Side-chain edits in a minibinder against BsSco

Target, BsSco from Bacillaceae: MKQKKWLVFIGTILLLALSACDKDVKDPLNYKMNTFSYQDQNQQEYGLNELKGKVWVADFIFTSCTTVCPPMTAHMTKLQEEVKKSGIKNIEFVSFSVDPQNDSPQVLKQYVKKFNGNLENWHLLTGYSQKQIKSFAMNNFKVFVQKPKDTDQIIHGTSFYLINQEGVVKKDYNGVSDVPYAQIIEDIKILQH

Starting minibinder, 63 residues: QLTEAEKKEIMELLVSLDDILDDDDDNGSKKKKKAKKRIVQLYMFLEIQYQEQKQRRRRRRRQ

Here is the predicted structure of the unmutated complex.
């Protein structure tokens, strides 16, 4: 009699454990983000407090980049369209400028408008120093950012990042070429449910 | 042709040059400025190839 009650108890615990582990992306990252608040394209503060409770997609760009940033921004615009077509709600897109001295809020806004991006749920962040974005990118995303003095060249990441409702980086994807739109959308749905 | 692991190692070595990239030495010649530019270009070239190889490896594991 005592043995049967203990087996039912263990079986209930195992079922709860299986349910608790069921809702994550495949091969996840788990970078917990520090709080932040930066200036957006409307000169308003925007950061992690506004993003809590939402899944979001992030990248690192600058507007004078003539190599990877145009295709990255075009791909982010297409991802935004595909997410909308899929019926996904409550999702945000965030681009961090890695050239904040040259990327004012208005410069960033006009840059994304050239790609027909929808700024209703796409936030373009600036208003920090070069040292701040270098530290922020490494500490929170494990991304190396560097702008050497007297150059227009900037080392920056080329990935899209998927962040969950609690500010945890869960996945990265190639943002320059062969962007896996269907996989990103599947991963968003997994994190939302 | 460089492997994924060799590209990552070279990228890590280039990160270790961070002090040189941050150097604001006015004794710097056009030669030093040119070297900084080439280091950035090499890093970005390897980053792009590294991310492409990583993405192809992920697709193969899913198939």

The site centred on a long target loop that includes F144 through T158. In the starting design, binder helix 1 lay against target F144, Q146 and P148. Binder helix 2 followed the loop past target I155, H156 and T158, then reached a polar, acidic surface around target D172, S177 and D178.

All structures and outcomes here were computed, and none was confirmed by experiment. Each variant was compared with the reference, the best design up to that point, beginning with the starting design. All edits were made in the binder.

Variant 1. Y43R, in helix 2, was predicted to bind far more loosely than the reference. The tyrosine had rested against target F144 and I155, whereas the arginine variant could not be placed reliably on the target. This hydrophobic patch probably suited a flat aromatic ring much better than a flexible, charged chain.

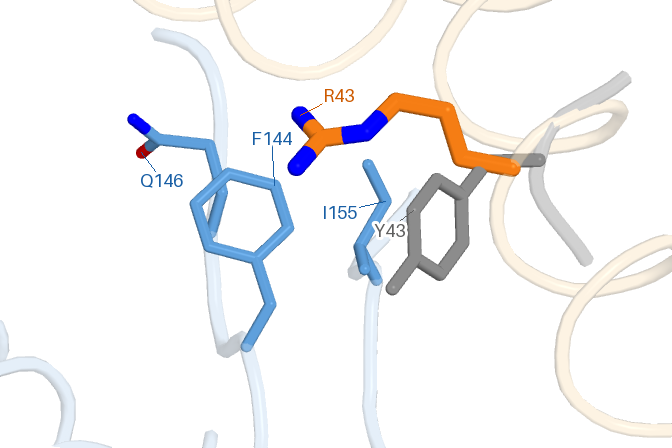
Y43R overlaid on the earlier design's pose, with the old side chain gray, the new one orange, and target F144, Q146 and I155 blue. Each close-up shows one of several predicted models, with close polar atoms joined by dashes; the discussion ignores those that don't recur across predictions.

Variant 2. M44I, in helix 2, greatly weakened the modelled interaction. Methionine had touched target I155 and H156. Isoleucine kept H156 but exchanged I155 for T158, and nearby binder I48 shifted from target V68 to T158 and V176. Both side chains are hydrophobic, so shape was the likely cause: isoleucine branches close to the backbone and lacks methionine's reach.

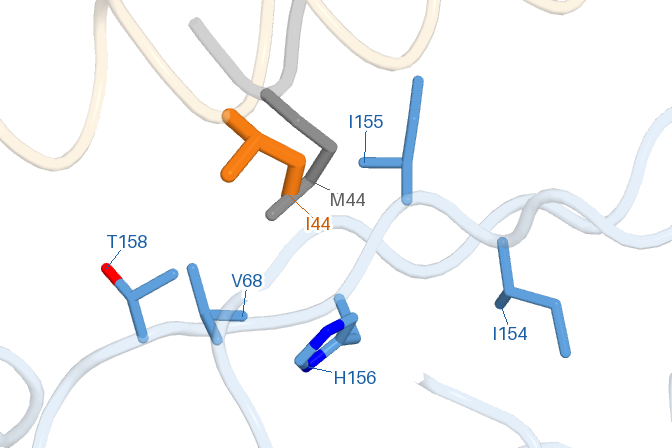
M44I with target V68, I154, I155, H156 and T158.

Variant 3. Predicted affinity after E52Y, in helix 2, stood below that of the reference. Glutamate had formed a hydrogen bond with target S177, while tyrosine only grazed target N174, S177 and D178. The ring apparently found too little packing on this polar surface to repay the lost bond.

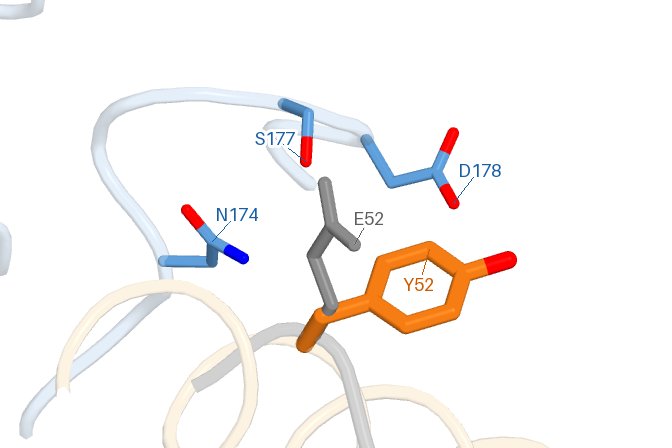
E52Y with target N174, S177 and D178.

Variant 4. With V40S, in helix 2, computed binding worsened sharply. Valine had nestled among target P148, Q153, I154 and I155, and the serine variant had no dependable bound arrangement. A small hydroxyl-bearing side chain was probably a poor substitute for valine's methyl groups in this largely nonpolar part of the loop.

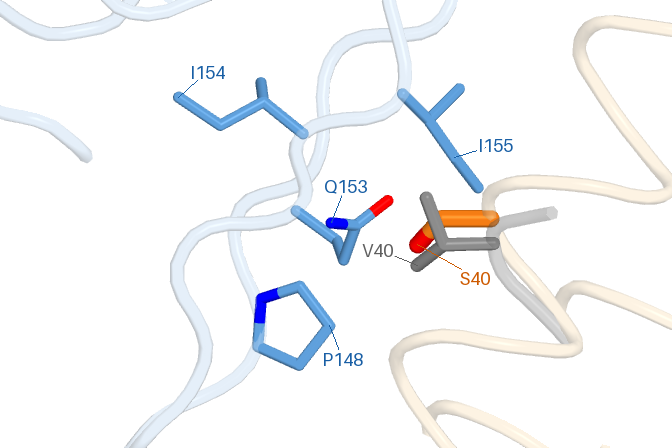
V40S overlaid on the earlier design's pose, with target P148, Q153, I154 and I155.

Variant 5. Y43F, in helix 2, was predicted to be detrimental to binding. Phenylalanine kept the contact with target I155 but lost the one with F144, and binder L14 replaced V15 against that target ring. The penalty was milder than with arginine, suggesting that the aromatic ring did much of the work and that the hydroxyl helped to position it.

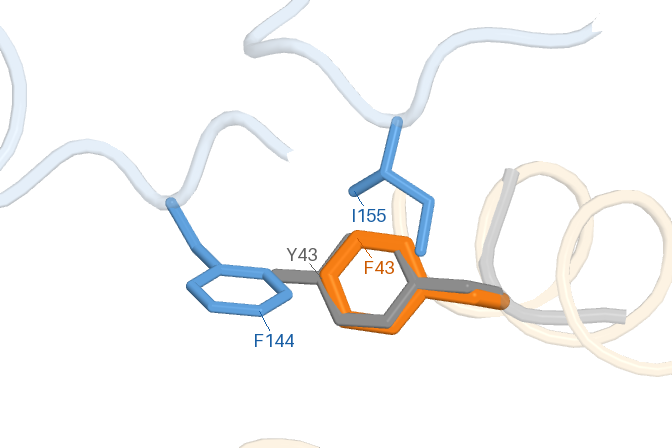
Y43F with target F144 and I155.

Variant 6. D24W, in the loop between the binder's helices, came out looser than the reference in the prediction. Aspartate had touched target K149 while lying near the like charge of target D150. Tryptophan removed that possible repulsion but made no lasting contact, and binder Q55 lost touch with target P180. Any electrostatic relief seemed too small to offset these losses.

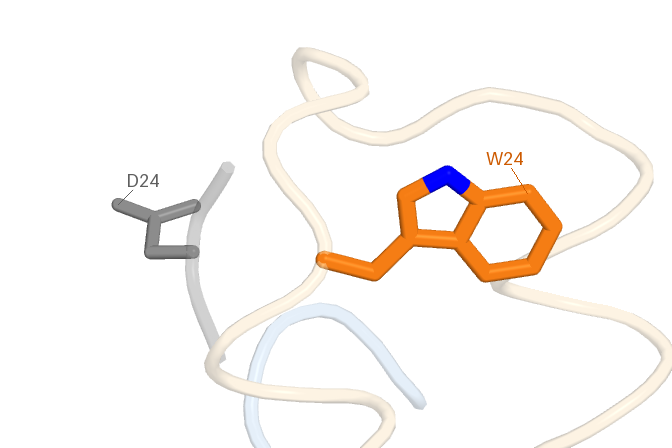
D24W with the old binder overlaid on the new pose and no target residue near enough to draw.

Variant 7. E12K, in helix 1, strengthened the modelled interaction. Glutamate had made no persistent contact, but lysine lay against target F144, and a backbone hydrogen bond appeared between binder V15 and target Q146. Lysine's long hydrocarbon stem and positive charge can both suit an aromatic ring, which may explain the gain. This variant became the reference.

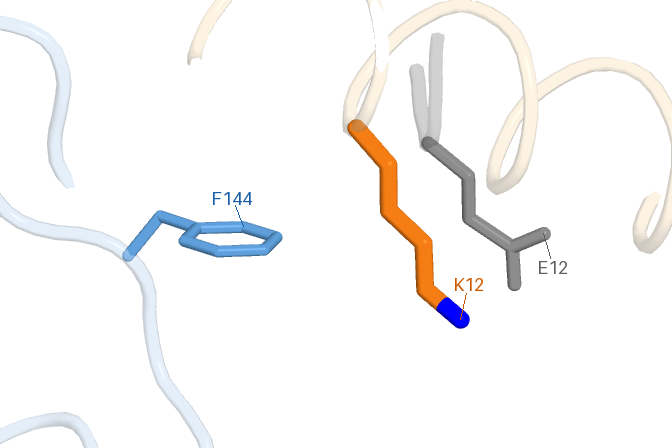
E12K with target F144.

Variant 8. Expected affinity after Q51N, in helix 2, fell below that of the new reference. Glutamine had hydrogen-bonded to target S159, while asparagine bonded to both T158 and S159 and touched N174. Helix 1 changed as well: binder D18 gained a salt bridge to target K134, but the contacts that had arrived with E12K disappeared. The shorter side chain may have secured its local bonds at the expense of the fit farther away.

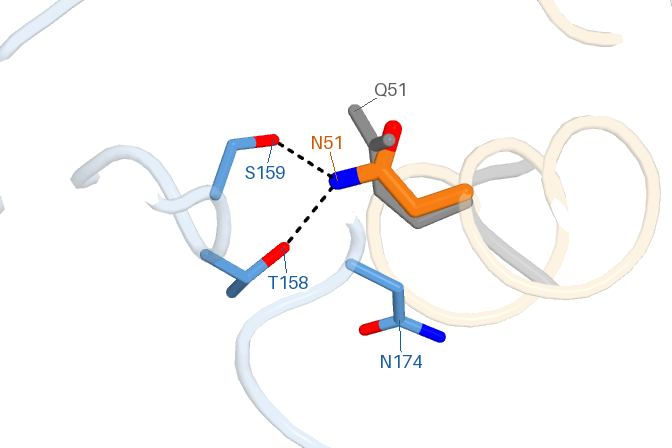
Q51N with target T158, S159 and N174.

Variant 9. With Q51L, at the same position, predicted binding became far worse. Leucine leaned on target T158 but could not hydrogen-bond to S159. The contacts gained with E12K vanished again, along with the bond from binder D18 to target Q146. Since leucine fared worse than asparagine, this hydroxyl-bearing patch of the target probably preferred an amide.

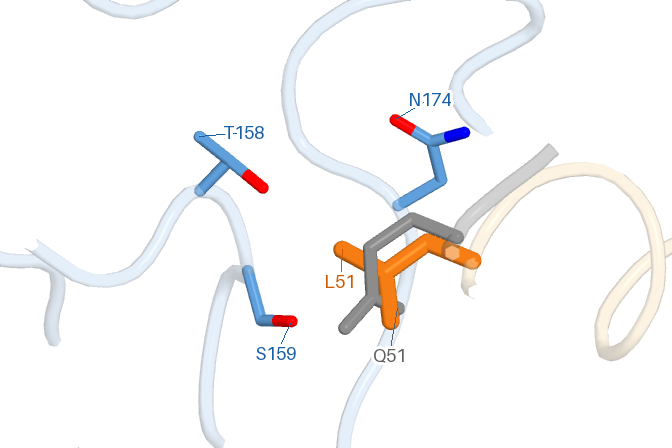
Q51L with target T158, S159 and N174.

Variant 10. V40A, in helix 2, was computed to be highly detrimental to binding. As with serine, no trustworthy complex emerged once valine was taken from its place among target P148, Q153, I154 and I155. Alanine adds no polarity, so lost bulk was the simplest explanation for both results.

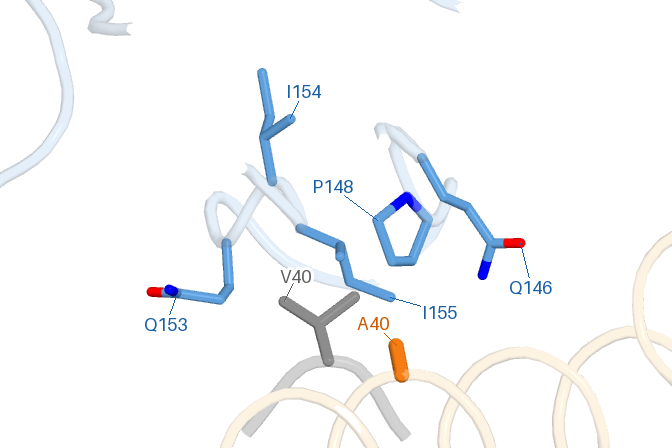
V40A with target Q146, P148, Q153, I154 and I155.

Variant 11. K8F, in helix 1, was predicted to bind more tightly than the reference. Lysine had had no regular partner on the target, whereas phenylalanine settled against M138 and F144, and binder M11 also reached F144. This enlarged hydrophobic cluster apparently outweighed the loss of hydrogen bonds, including those from binder Q51 to target S159 and from binder E47 to the backbone of target T158. The reference now carried K8F/E12K.

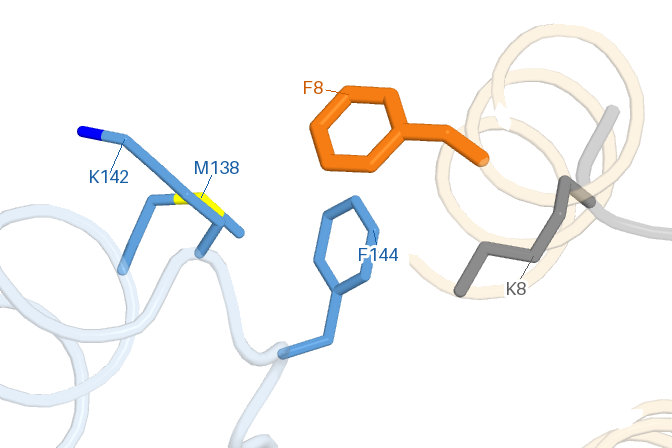
K8F with target M138, K142 and F144.

Variant 12. E47D, in helix 2, weakened the predicted interaction. Glutamate had both hydrogen-bonded to target T158 and rested against it. Aspartate kept the bond and added one to that residue's backbone but lost the packing, while binder I48 moved from target V68 to T158 and V176. With the charge unchanged, glutamate's extra length was probably what mattered.

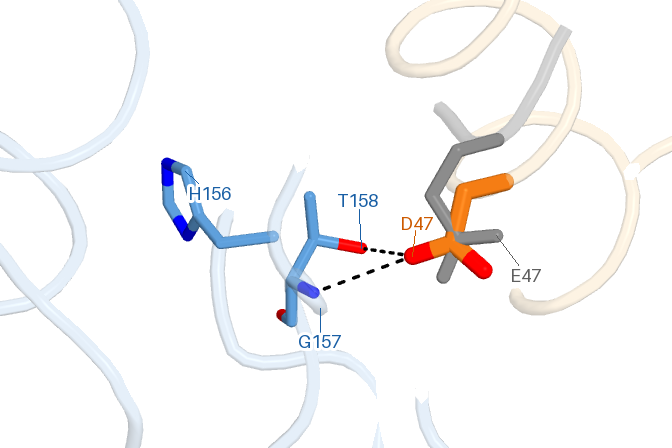
E47D with target H156, G157 and T158.

Variant 13. Computed affinity after Q51N, now made alongside K8F/E12K, stood about level with that of the reference. Here glutamine had only brushed target T158, S159 and N174. Asparagine bonded to T158 and S159 and touched N174, and binder E47 regained its bond to the backbone of target T158. Unlike in variant 8, helix 1 lost no contacts, perhaps because binder F8 steadied it. The added bonds brought no clear benefit, and the edit was not kept.

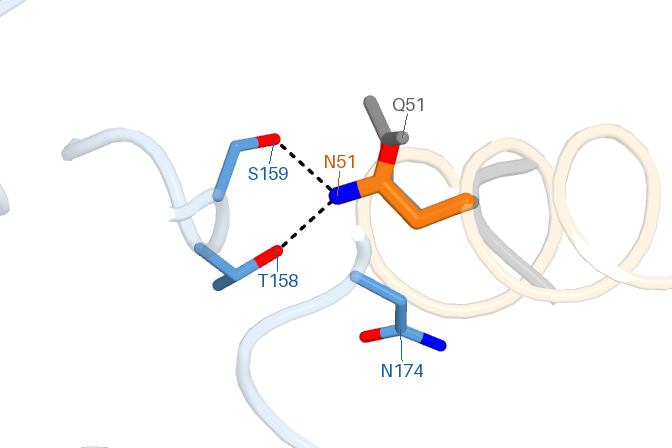
Q51N beside target T158, S159 and N174.

Variant 14. With D22Y, in helix 1, modelled binding worsened greatly. Aspartate had lain against target K149, and tyrosine kept that contact while adding a hydrogen bond to its backbone. Toward the other end of the helix, however, binder F8 lost both target M138 and F144. The bulky ring may have shifted the helix and given up a more valuable patch than it gained.

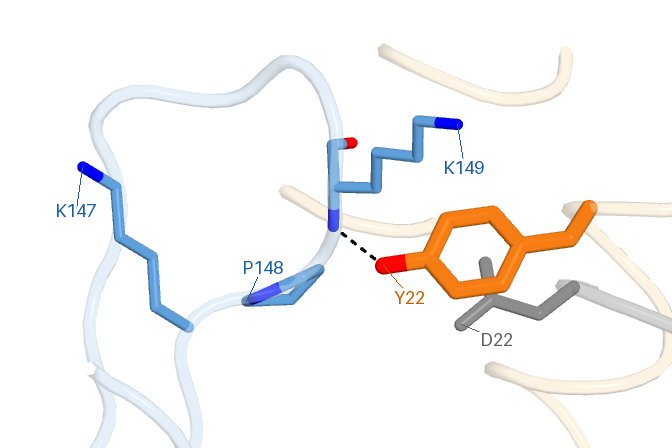
D22Y with target K147, P148 and K149.

Variant 15. R61Q, near the end of helix 2, was predicted to be roughly neutral for binding. Arginine had formed a salt bridge with target D27, whereas glutamine scarcely reached target K26 and D27. This peripheral bridge seemed to contribute little, and the reference stayed unchanged.

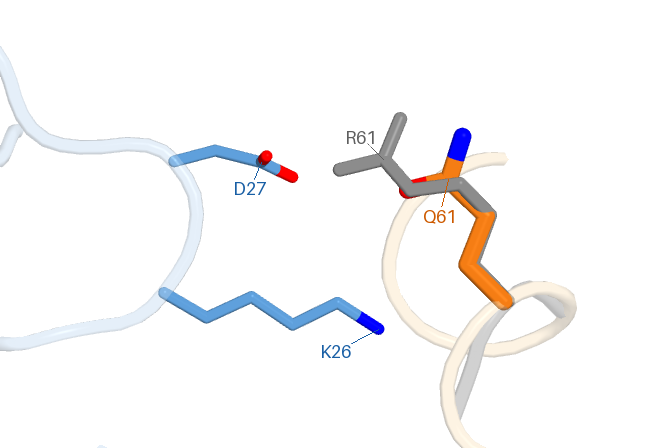
R61Q with target K26 and D27.

Variant 16. R59K, in helix 2, was nearly indistinguishable from the reference in predicted binding. Lysine preserved the salt bridge that arginine had made with target D178, suggesting that either positive side chain could serve. The reference kept its arginine.

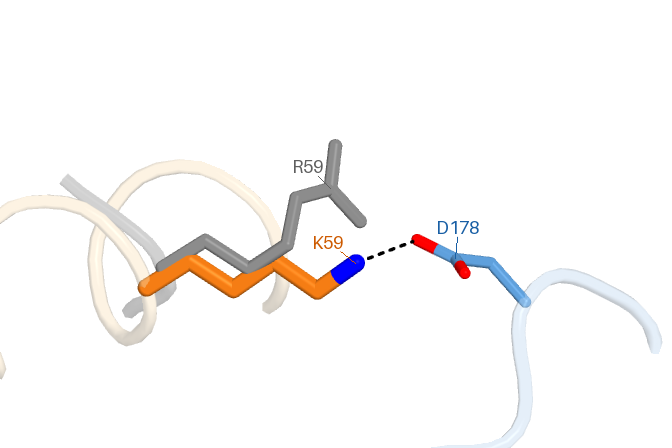
R59K with target D178.

The best design was K8F/E12K, which had a confidently modelled interface and was predicted to bind far better than the starting design.

Final sequence: QLTEAEKFEIMKLLVSLDDILDDDDDNGSKKKKKAKKRIVQLYMFLEIQYQEQKQRRRRRRRQ

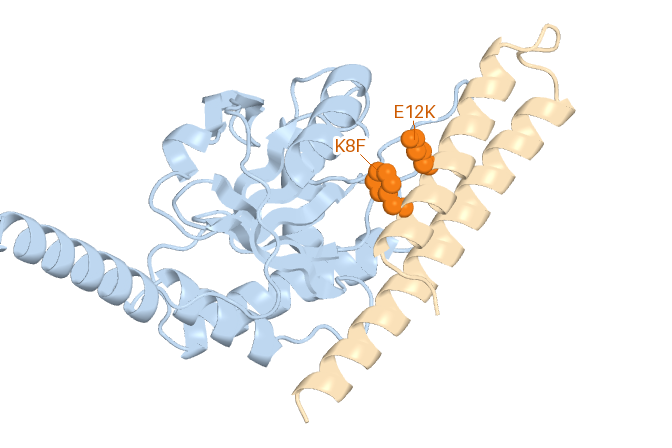
The whole final complex, with the target pale blue, the binder pale orange, and the K8F/E12K side chains as orange spheres.

The predictions favored a binder that covered the nonpolar parts of the target's long loop. On helix 2, that meant valine at position 40 against target P148 and I155, tyrosine at 43 against target F144 and I155, and methionine at 44 against target H156. On helix 1, the gains came from previously idle positions, with phenylalanine at 8 reaching target M138 and F144, and lysine at 12 joining it on F144.

Along the polar part of the site, the predictions favored glutamate at binder positions 47 and 52, facing target T158 and S177, and an amide at 51, where glutamine was the safer choice. Binder position 59 accepted arginine or lysine opposite target D178, and 61 tolerated losing its charge. The changes to avoid in the binder were shrinking 40 or 47, replacing the tyrosine at 43, putting isoleucine at 44 or leucine at 51, and placing large aromatic rings at 22, 24 or 52. Extra local hydrogen bonds did not improve predicted binding when they came with a loss of packing, particularly around target F144.